# Substitutions in a minibinder against an HTH marR-type domain-containing protein

The target was an HTH marR-type domain-containing protein from Alphaproteobacteria.

Target sequence: MAPGVRHDEIFTLMHVLEEFRKLDPDLPIQYALSFLTLAQNEGMSMRELAERLGIAQSSASRNVAALSKWHSFGKPGLDLVQAEEDPRERRRKIISLTPKGHELIATLREMMQREPRNEPRRAKTA

Starting binder sequence: SEEEKKEFKELVDILQKAKETGDYSAINKEIAEKFDKFLASDDEEITNIMWSFLNDDEFMKKVMKKLAQ

Computed backbone of the complex, before any changes:
Amino acid sequence: MAPGVRHDEIFTLMHVLEEFRKLDPDLPIQYALSFLTLAQNEGMSMRELAERLGIAQSSASRNVAALSKWHSFGKPGLDLVQAEEDPRERRRKIISLTPKGHELIATLREMMQREPRNEPRRAKTA
Amino acid sequence: SEEEKKEFKELVDILQKAKETGDYSAINKEIAEKFDKFLASDDEEITNIMWSFLNDDEFMKKVMKKLAQ
């Protein structure tokens, strides 16, 4: 393996995917995509999320529930997002990140800001 | 449909009664399956109502406790 390939964008992407796998080893990719989409655009409705992802609104509602505090009546969710009443349109919800969701995004951003490195020179340790 | 609207109204009545009275005896696996069905409805009014229950932490804690029995 070439040294540069080991620390490039593909390596970083593998680590990003590992962070999602730590949350749930069987995490559907659609849940991760939903979370990342919401992280880029907090305040979207379920319909707007569905349109952005090209999925049915029913699928978007299910994805958001899985990412929220309560997945369903029998299961807690990942607690990464929250859906709250839209103050301008009370007949719909808008979606934002929880503190845990913000922590995850901060971790992912840190991983993506790391520069590829060769081993540091020994002179720096003196 | 008229059948789905009736089913939805009956579900909401059951959930609201549990929330108001504190008596969760009517909450069972069948009710949970109906809740999950309507949470994934294409009708925004239905999903908005279901999400309001899902967002009620005290209600959800009691539901989860009942269903774990």
């Amino acid at each position: 393996m070439a040294p540069g390939v080991r620390h490039d964008e593909i390596f970083t992407l593998m680590h990003v995917l590992e962070e999602f796998r730590k949350l749930d080893p069987d995490l559907p990719i659609q849940y991760a995509l939903s979370f990342l989409t919401l992280a880029q655009n907090e305040g979207m409705s379920m319909r707007e999320l569905a349109e952005r992802l090209g999925i049915a609104q029913s699928s978007a509602s299910r994805n958001v529930a899985a990412l929220s505090k309560w997945h369903s009546f029998g299961k807690p969710g990942l607690d990464l997002v929250q859906a709250e009443e839209d103050p301008r349109e009370r007949r719909r919800k808008i979606i934002s990140l929880t503190p845990k969701g913000h922590e995850l995004i901060a971790t992912l951003r840190e991983m993506m800001q790391r520069e590829p490195r060769n081993e540091p020179r020994r002179a720096k340790t003196a | 449909s008229e059948e789905e609207k009736k089913e939805f109204k009956e579900l909401v009545d059951i959930l609201q009664k549990a929330k108001e009275t504190g008596d969760y005896s009517a909450i069972n696996k069948e009710i949970a399956e109906k809740f999950d069905k309507f949470l994934a409805s294409d009708d925004e009014e239905i999903t908005n109502i279901m999400w309001s229950f899902l967002n009620d932490d005290e209600f959800m804690k009691k539901v989860m406790k009942k269903l774990a029995q």

All structures and binding outcomes described here were computed predictions, not measurements.

## Trial 1: L54W and D57L

When introduced into the starting binder, L54W and D57L were predicted to impair binding severely. Binder Leu54 had rested against target Trp70 and Ser72, while binder Asp57 had formed a salt bridge with target Lys69 and a hydrogen bond with Trp70. The variant could not be placed reliably on the target, so crowding and lost charge pairing were only possible explanations. The starting binder remained the template, the best design so far and the basis for the next trial.

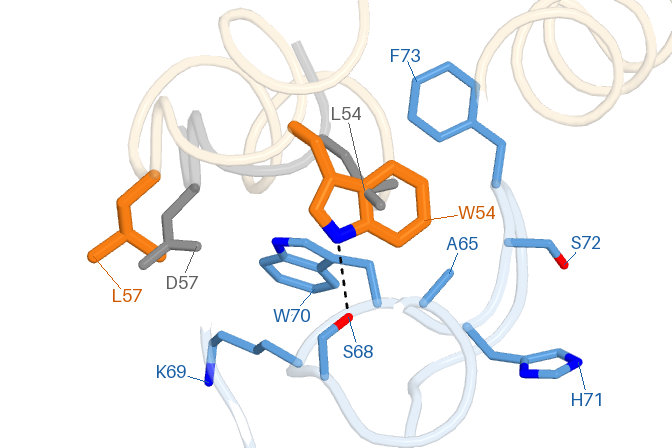
L54W and D57L near target Lys69, Trp70 and Ser72, with old side chains in gray, new ones in orange and target residues in blue. The close-ups each come from a single predicted structure, whose polar contacts are dashed; a bond that most other predictions lack is treated as absent in the text.

## Trial 2: A32I

Versus the template, the A32I variant was predicted to be much the weaker binder. In binder helix 2, both alanine and isoleucine touched target Phe73, but binder Leu67 lost its contact with that ring. The larger, branched side chain may have disturbed the fit of the helices around Phe73.

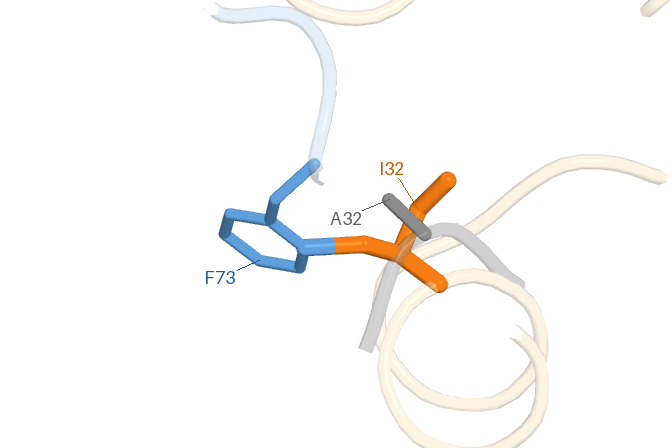
A32I beside target Phe73.

## Trial 3: N48Y and M60Y

Set against the template, the variant with N48Y and M60Y bound more weakly in the prediction. In binder helix 3, Tyr48 traded asparagine's hydrogen bond to target Lys93 for one to Glu85 and broader packing. In binder helix 4, Tyr60 touched target Lys69 and Trp70 but lacked methionine's contact with Phe73. Binder Trp51 also lost its hydrogen bond to target Ser61. Either substitution could have been responsible.

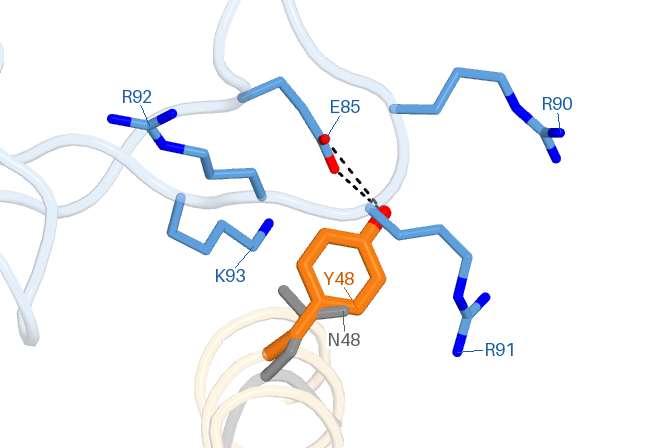
N48Y among target Glu85, Arg91, Arg92 and Lys93.

## Trial 4: D36S and W51F

Relative to the template, D36S with W51F weakened the predicted association. Trp51, in binder helix 3, had covered target Met46, Val64, Ala65, Ser68, Ala83 and Lys93 and hydrogen-bonded to Ser61. Phenylalanine, smaller and without a ring nitrogen, lost that bond and the Ser68 and Lys93 contacts. Position 36 in binder helix 2 only grazed the target either way, making W51F the likelier cause.

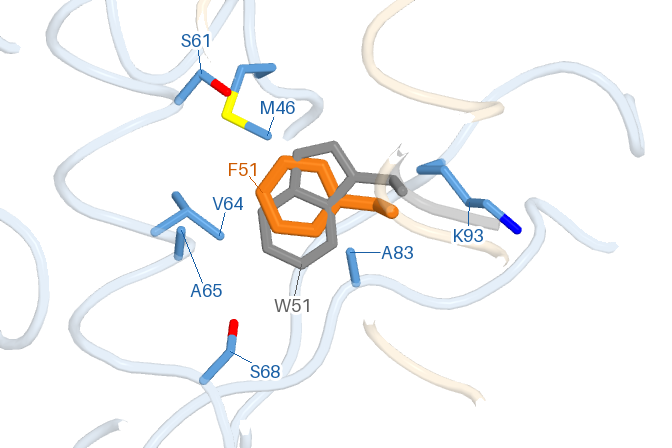
W51F with target Met46, Ser61, Val64, Ala65 and Ala83.

## Trial 5: E45D and W51L

Following E45D and W51L, the complex showed greatly impaired predicted binding. Binder Leu51 retained only target Met46 from the tryptophan's patch, and binder Asn48 and Ser52 lost their hydrogen bonds to target Lys93. On the same helix, Asp45 lost glutamate's faint contact with target Arg91. Along with the previous trial, this suggested that the patch needed a broad aromatic ring, although neither trial changed Trp51 alone.

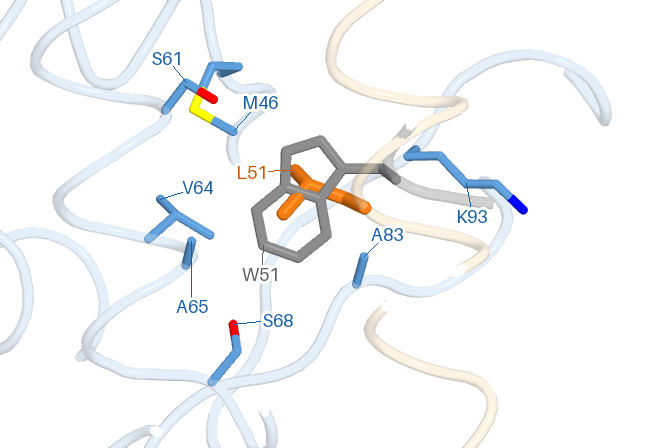
W51L with target Met46, Val64, Ala83 and Lys93.

## Trial 6: D36T and K61L

Introducing D36T and K61L into the template impaired computed binding. Binder Thr36 stayed at the fringe of the interface, and Leu61 in helix 4 lay against target Trp70 as lysine had. Binder Met64 lost contact with target Lys75, but these small differences did not explain the decline.

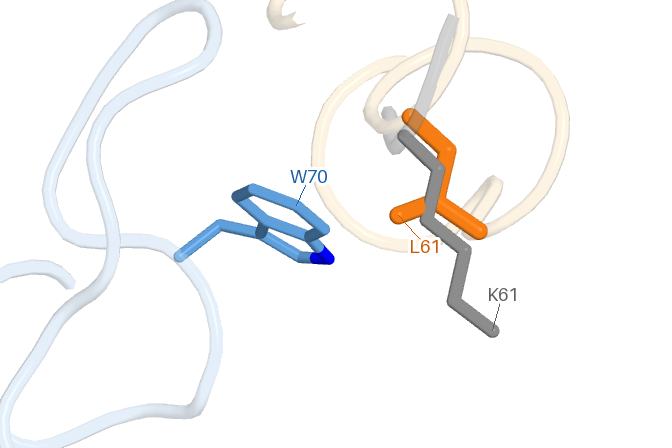
K61L beside target Trp70.

## Trial 7: T47N and S52D

Compared with the template, the variant carrying T47N and S52D was predicted to be the stronger binder. In binder helix 3, Thr47 had only brushed target Gln57 and Ser61, whereas Asn47 hydrogen-bonded to Ser61. Binder Asp52 turned serine's hydrogen bond with target Lys93 into a salt bridge. The amide's longer reach and the complementary charge could each have helped. Both substitutions were carried forward in the new template.

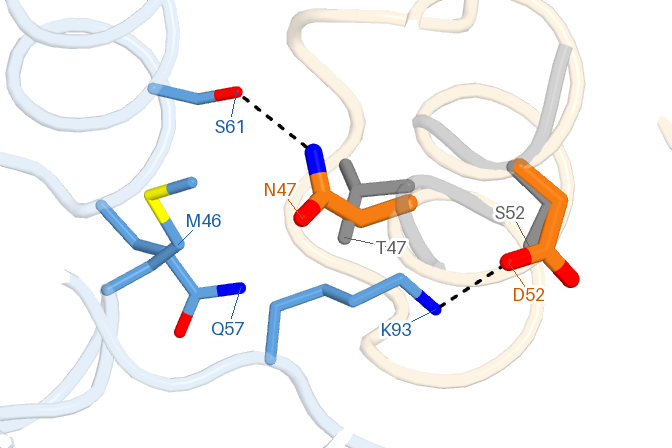
T47N and S52D with target Gln57, Ser61 and Lys93.

## Trial 8: M64K

The M64K variant and the template were predicted to bind about equally. Met64, in binder helix 4, had lain against target Trp70, Gly74 and Pro76. Lysine kept the Trp70 contact and hydrogen-bonded to the target backbone at Trp70, Ser72, Phe73 and Lys75. Lost packing and the cost of removing water from a charged group may have offset those bonds. The template kept methionine.

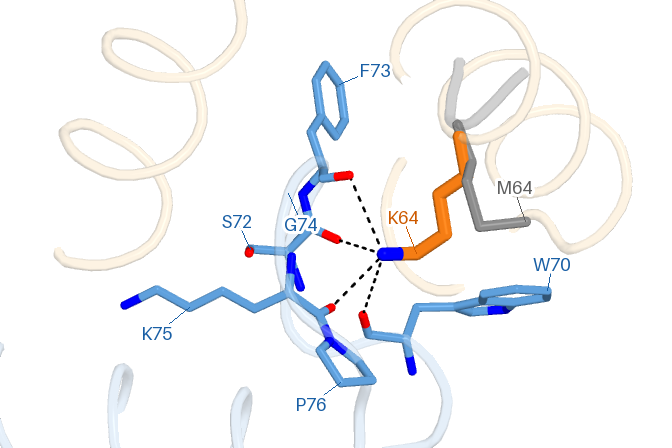
M64K with target Trp70, Ser72, Phe73 and Lys75.

## Trial 9: D36S and N47T

Together, D36S and N47T weakened the modelled association relative to the template. Restoring threonine at binder position 47 replaced the hydrogen bond to target Ser61 with one to Gln57. In this template, binder Asp36 hydrogen-bonded to the backbone of target Phe73, and the shorter serine did not. The result fitted a useful role for either Asn47 or Asp36 without separating them.

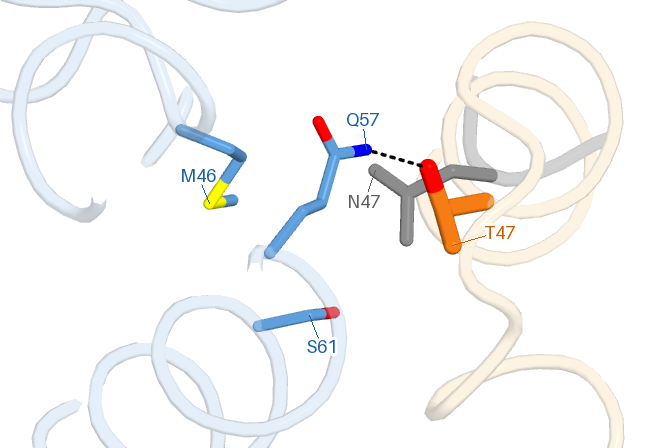
N47T near target Met46, Gln57 and Ser61.

## Trial 10: E45Q and D57E

After E45Q and D57E, the complex showed poorer predicted binding. Neutral Gln45 in the binder gave up the salt bridge that Glu45 made with target Arg91 in this template. Binder Glu57 still paired with target Lys69 but lost aspartate's packing there and its hydrogen bond to Trp70. Charge at one position and side-chain length at the other may both have mattered.

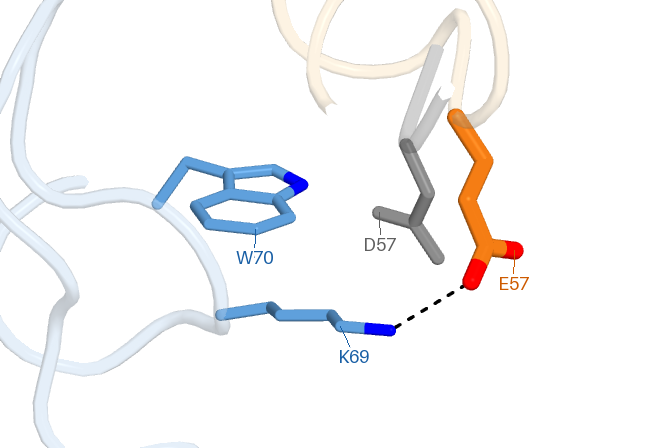
D57E beside target Lys69 and Trp70.

## Trial 11: D52G

When made in the template, D52G was predicted to impair binding. Glycine removed the salt bridge to target Lys93, and binder Ala40 lost contact with target Arg62. This single substitution supported the value of Asp52, though glycine's flexibility may also have destabilized binder helix 3.

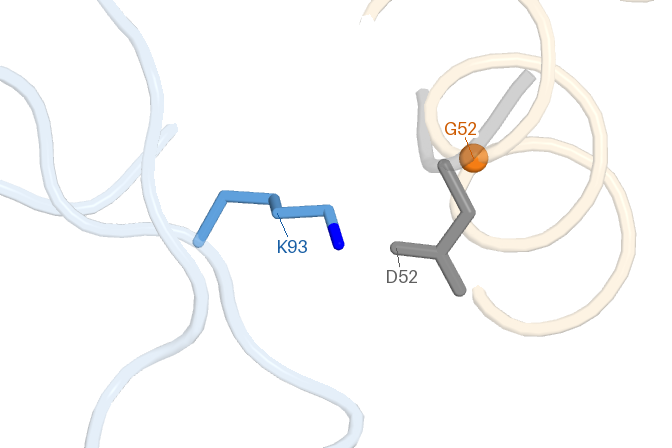
D52G opposite target Lys93.

## Trial 12: L67Y

Versus the template, the L67Y variant was expected to be about as good a binder. Leu67, near the end of binder helix 4, had leaned on target Phe73, while tyrosine only skimmed it. That peripheral contact apparently contributed little, and the substitution was not kept.

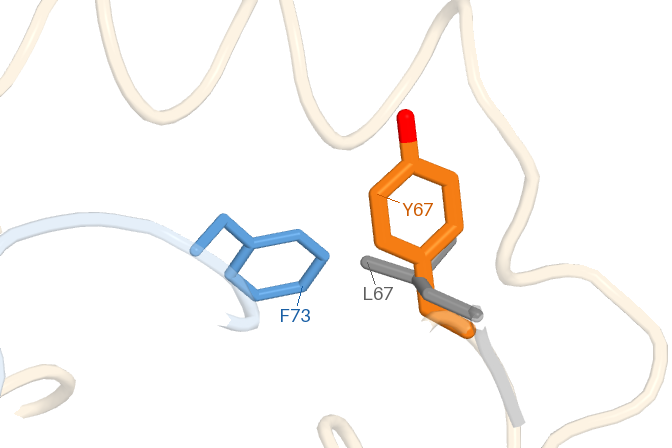
L67Y near target Phe73.

## Trial 13: L15H

The L15H variant bound much like the template in the prediction. In binder helix 1, histidine lost leucine's contact with target Phe73. Binder Ile27, Ala32 and Val63 also left the ring, while Asp36 and Leu39 came against it. This alternative packing may have compensated. The template retained Leu15.

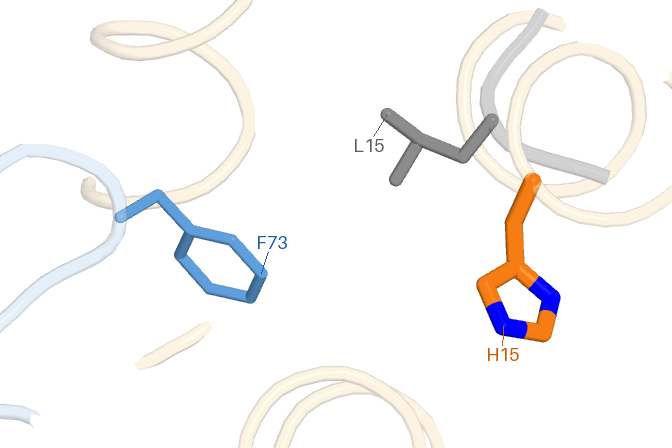
L15H near target Phe73.

## Trial 14: F59V

Relative to the template, F59V strengthened the predicted association. Phe59, in binder helix 4, had touched target Phe73, whereas valine made no persistent contact with the target. Elsewhere, binder Asn48 gained a backbone hydrogen bond with target Lys93. A smaller side chain may have eased crowding around Phe73 and let the binder settle, but the contacts did not establish this. The variant became the template.

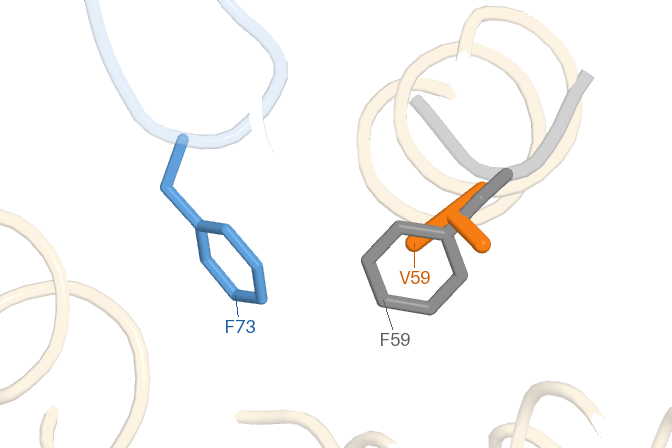
F59V near target Phe73.

## Trial 15: D36Q and A40D

Following D36Q and A40D, both in binder helix 2, the complex showed sharply impaired computed binding. Ala40 had fitted against target Ser58 and Arg62, and aspartate formed a salt bridge with Arg62. However, binder Gln36 lost the hydrogen bond to the backbone of target Phe73, and binder Leu15, Ile27 and Ile31 lost contact with that residue. Disruption around Phe73 seemingly outweighed the new charge pair.

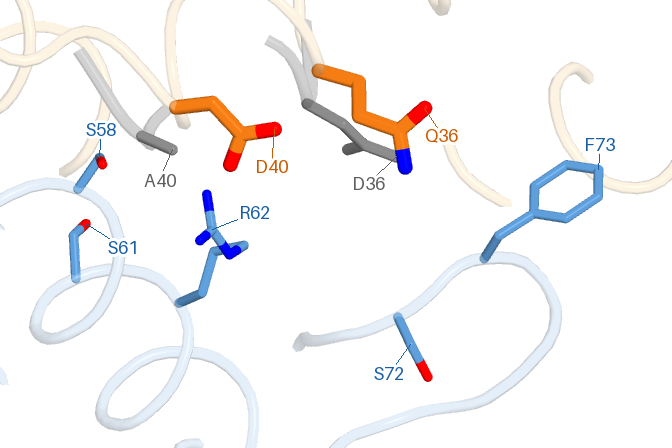
D36Q and A40D with target Ser58, Arg62 and Phe73.

## Trial 16: L54I

Once placed in the template, L54I impaired modelled binding. In binder helix 3, both isomers touched target Trp70 and Ser72, so the contacts offered no explanation. Isoleucine branches closer to the backbone, which may have suited the helix or the local fit less well.

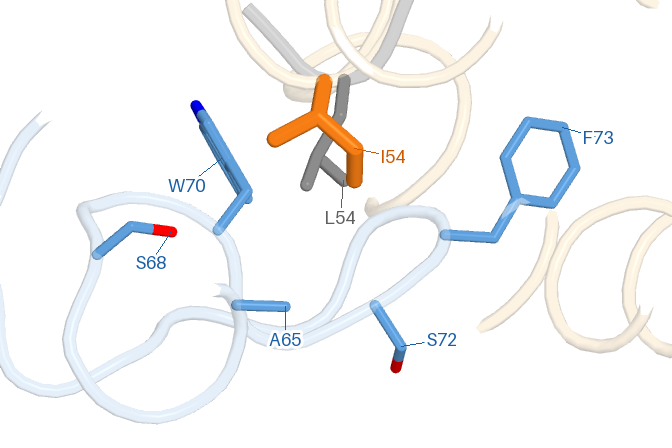
L54I with target Ser68, Trp70 and Ser72.

## Trial 17: E44K and L67V

Against the template, the variant with E44K and L67V was predicted to be the weaker binder. Lys44, in binder helix 3, lost glutamate's salt bridge to target Arg47 and brought a positive charge near Arg47 and Arg91. Binder Val67 lost only a marginal contact with target Phe73. Since position 67 had earlier tolerated tyrosine, the charge reversal was the more plausible cause.

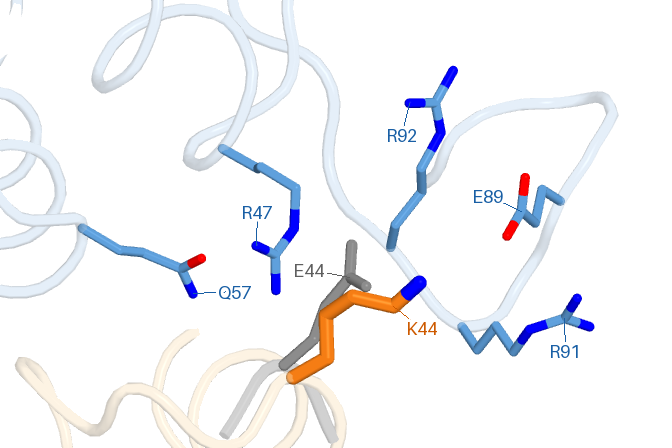
E44K near target Arg47, Glu89 and Arg91.

## Trial 18: M64Q

For the M64Q variant and the template, predicted binding was about the same. Binder Gln64 kept methionine's contacts with target Trp70 and Gly74 but not Pro76, and binder Asn48 lost its backbone hydrogen bond with target Lys93. As with lysine, a long, flexible side chain seemed sufficient here. The substitution was not carried forward.

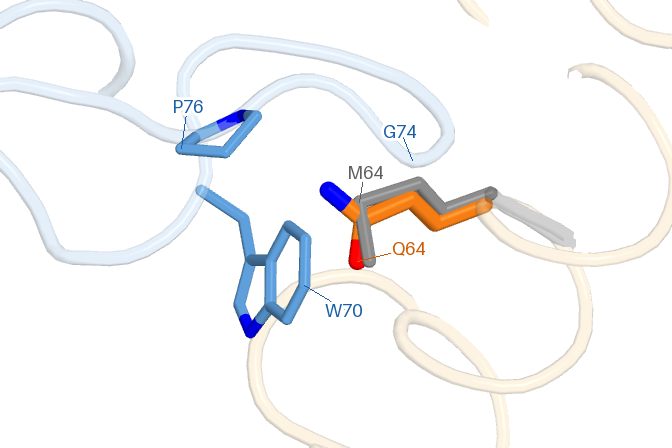
M64Q beside target Trp70, Gly74 and Pro76.

## The design with T47N, S52D and F59V

The best design combined T47N, S52D and F59V. It was predicted to bind far better than the starting binder, and its interface was modelled with confidence.

Final binder sequence: SEEEKKEFKELVDILQKAKETGDYSAINKEIAEKFDKFLASDDEEINNIMWDFLNDDEVMKKVMKKLAQ

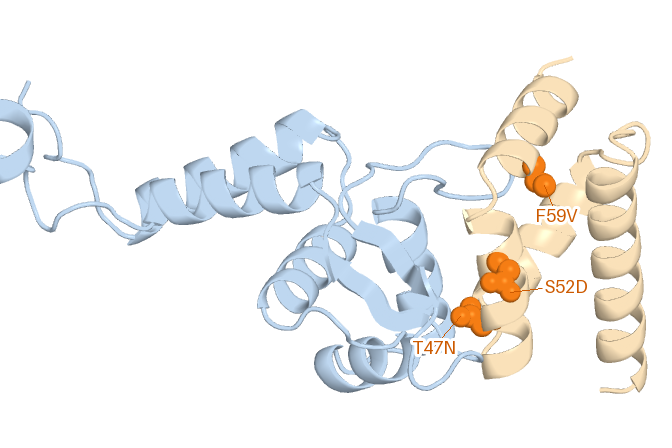
The final complex, with the target in pale blue, the binder in pale orange and the T47N, S52D and F59V side chains as orange spheres.

## What this target wanted from a binder

The predictions favored tryptophan at binder position 51, spanning the largely nonpolar patch of target Met46, Val64, Ala65 and Ala83 while hydrogen-bonding to Ser61. Around it, they favored acidic binder residues facing basic target residues: Glu44 with Arg47, Asp52 with Lys93 and Asp57 with Lys69. Binder Asn47 and Asn48 added hydrogen bonds to target Ser61 and Lys93, respectively. Of these positions, only 52 was tested alone.

The target loop bearing Trp70 and Phe73 was the other center of the interface. There the predictions favored binder Leu54 against Trp70, a small Ala32 beside Phe73, and valine over phenylalanine at position 59. Paired substitutions also argued for keeping binder Asp36, Ala40 and Met60, while positions 15, 64 and 67 tolerated the single substitutions tried.

The changes to avoid, according to the predictions, were shrinking binder Trp51, removing or reversing the paired negative charges, and placing isoleucine at position 32 or 54. New polar contacts brought no predicted gain in the variants that gave up the binder's hydrogen bond from Asp36 to the target's Phe73 loop.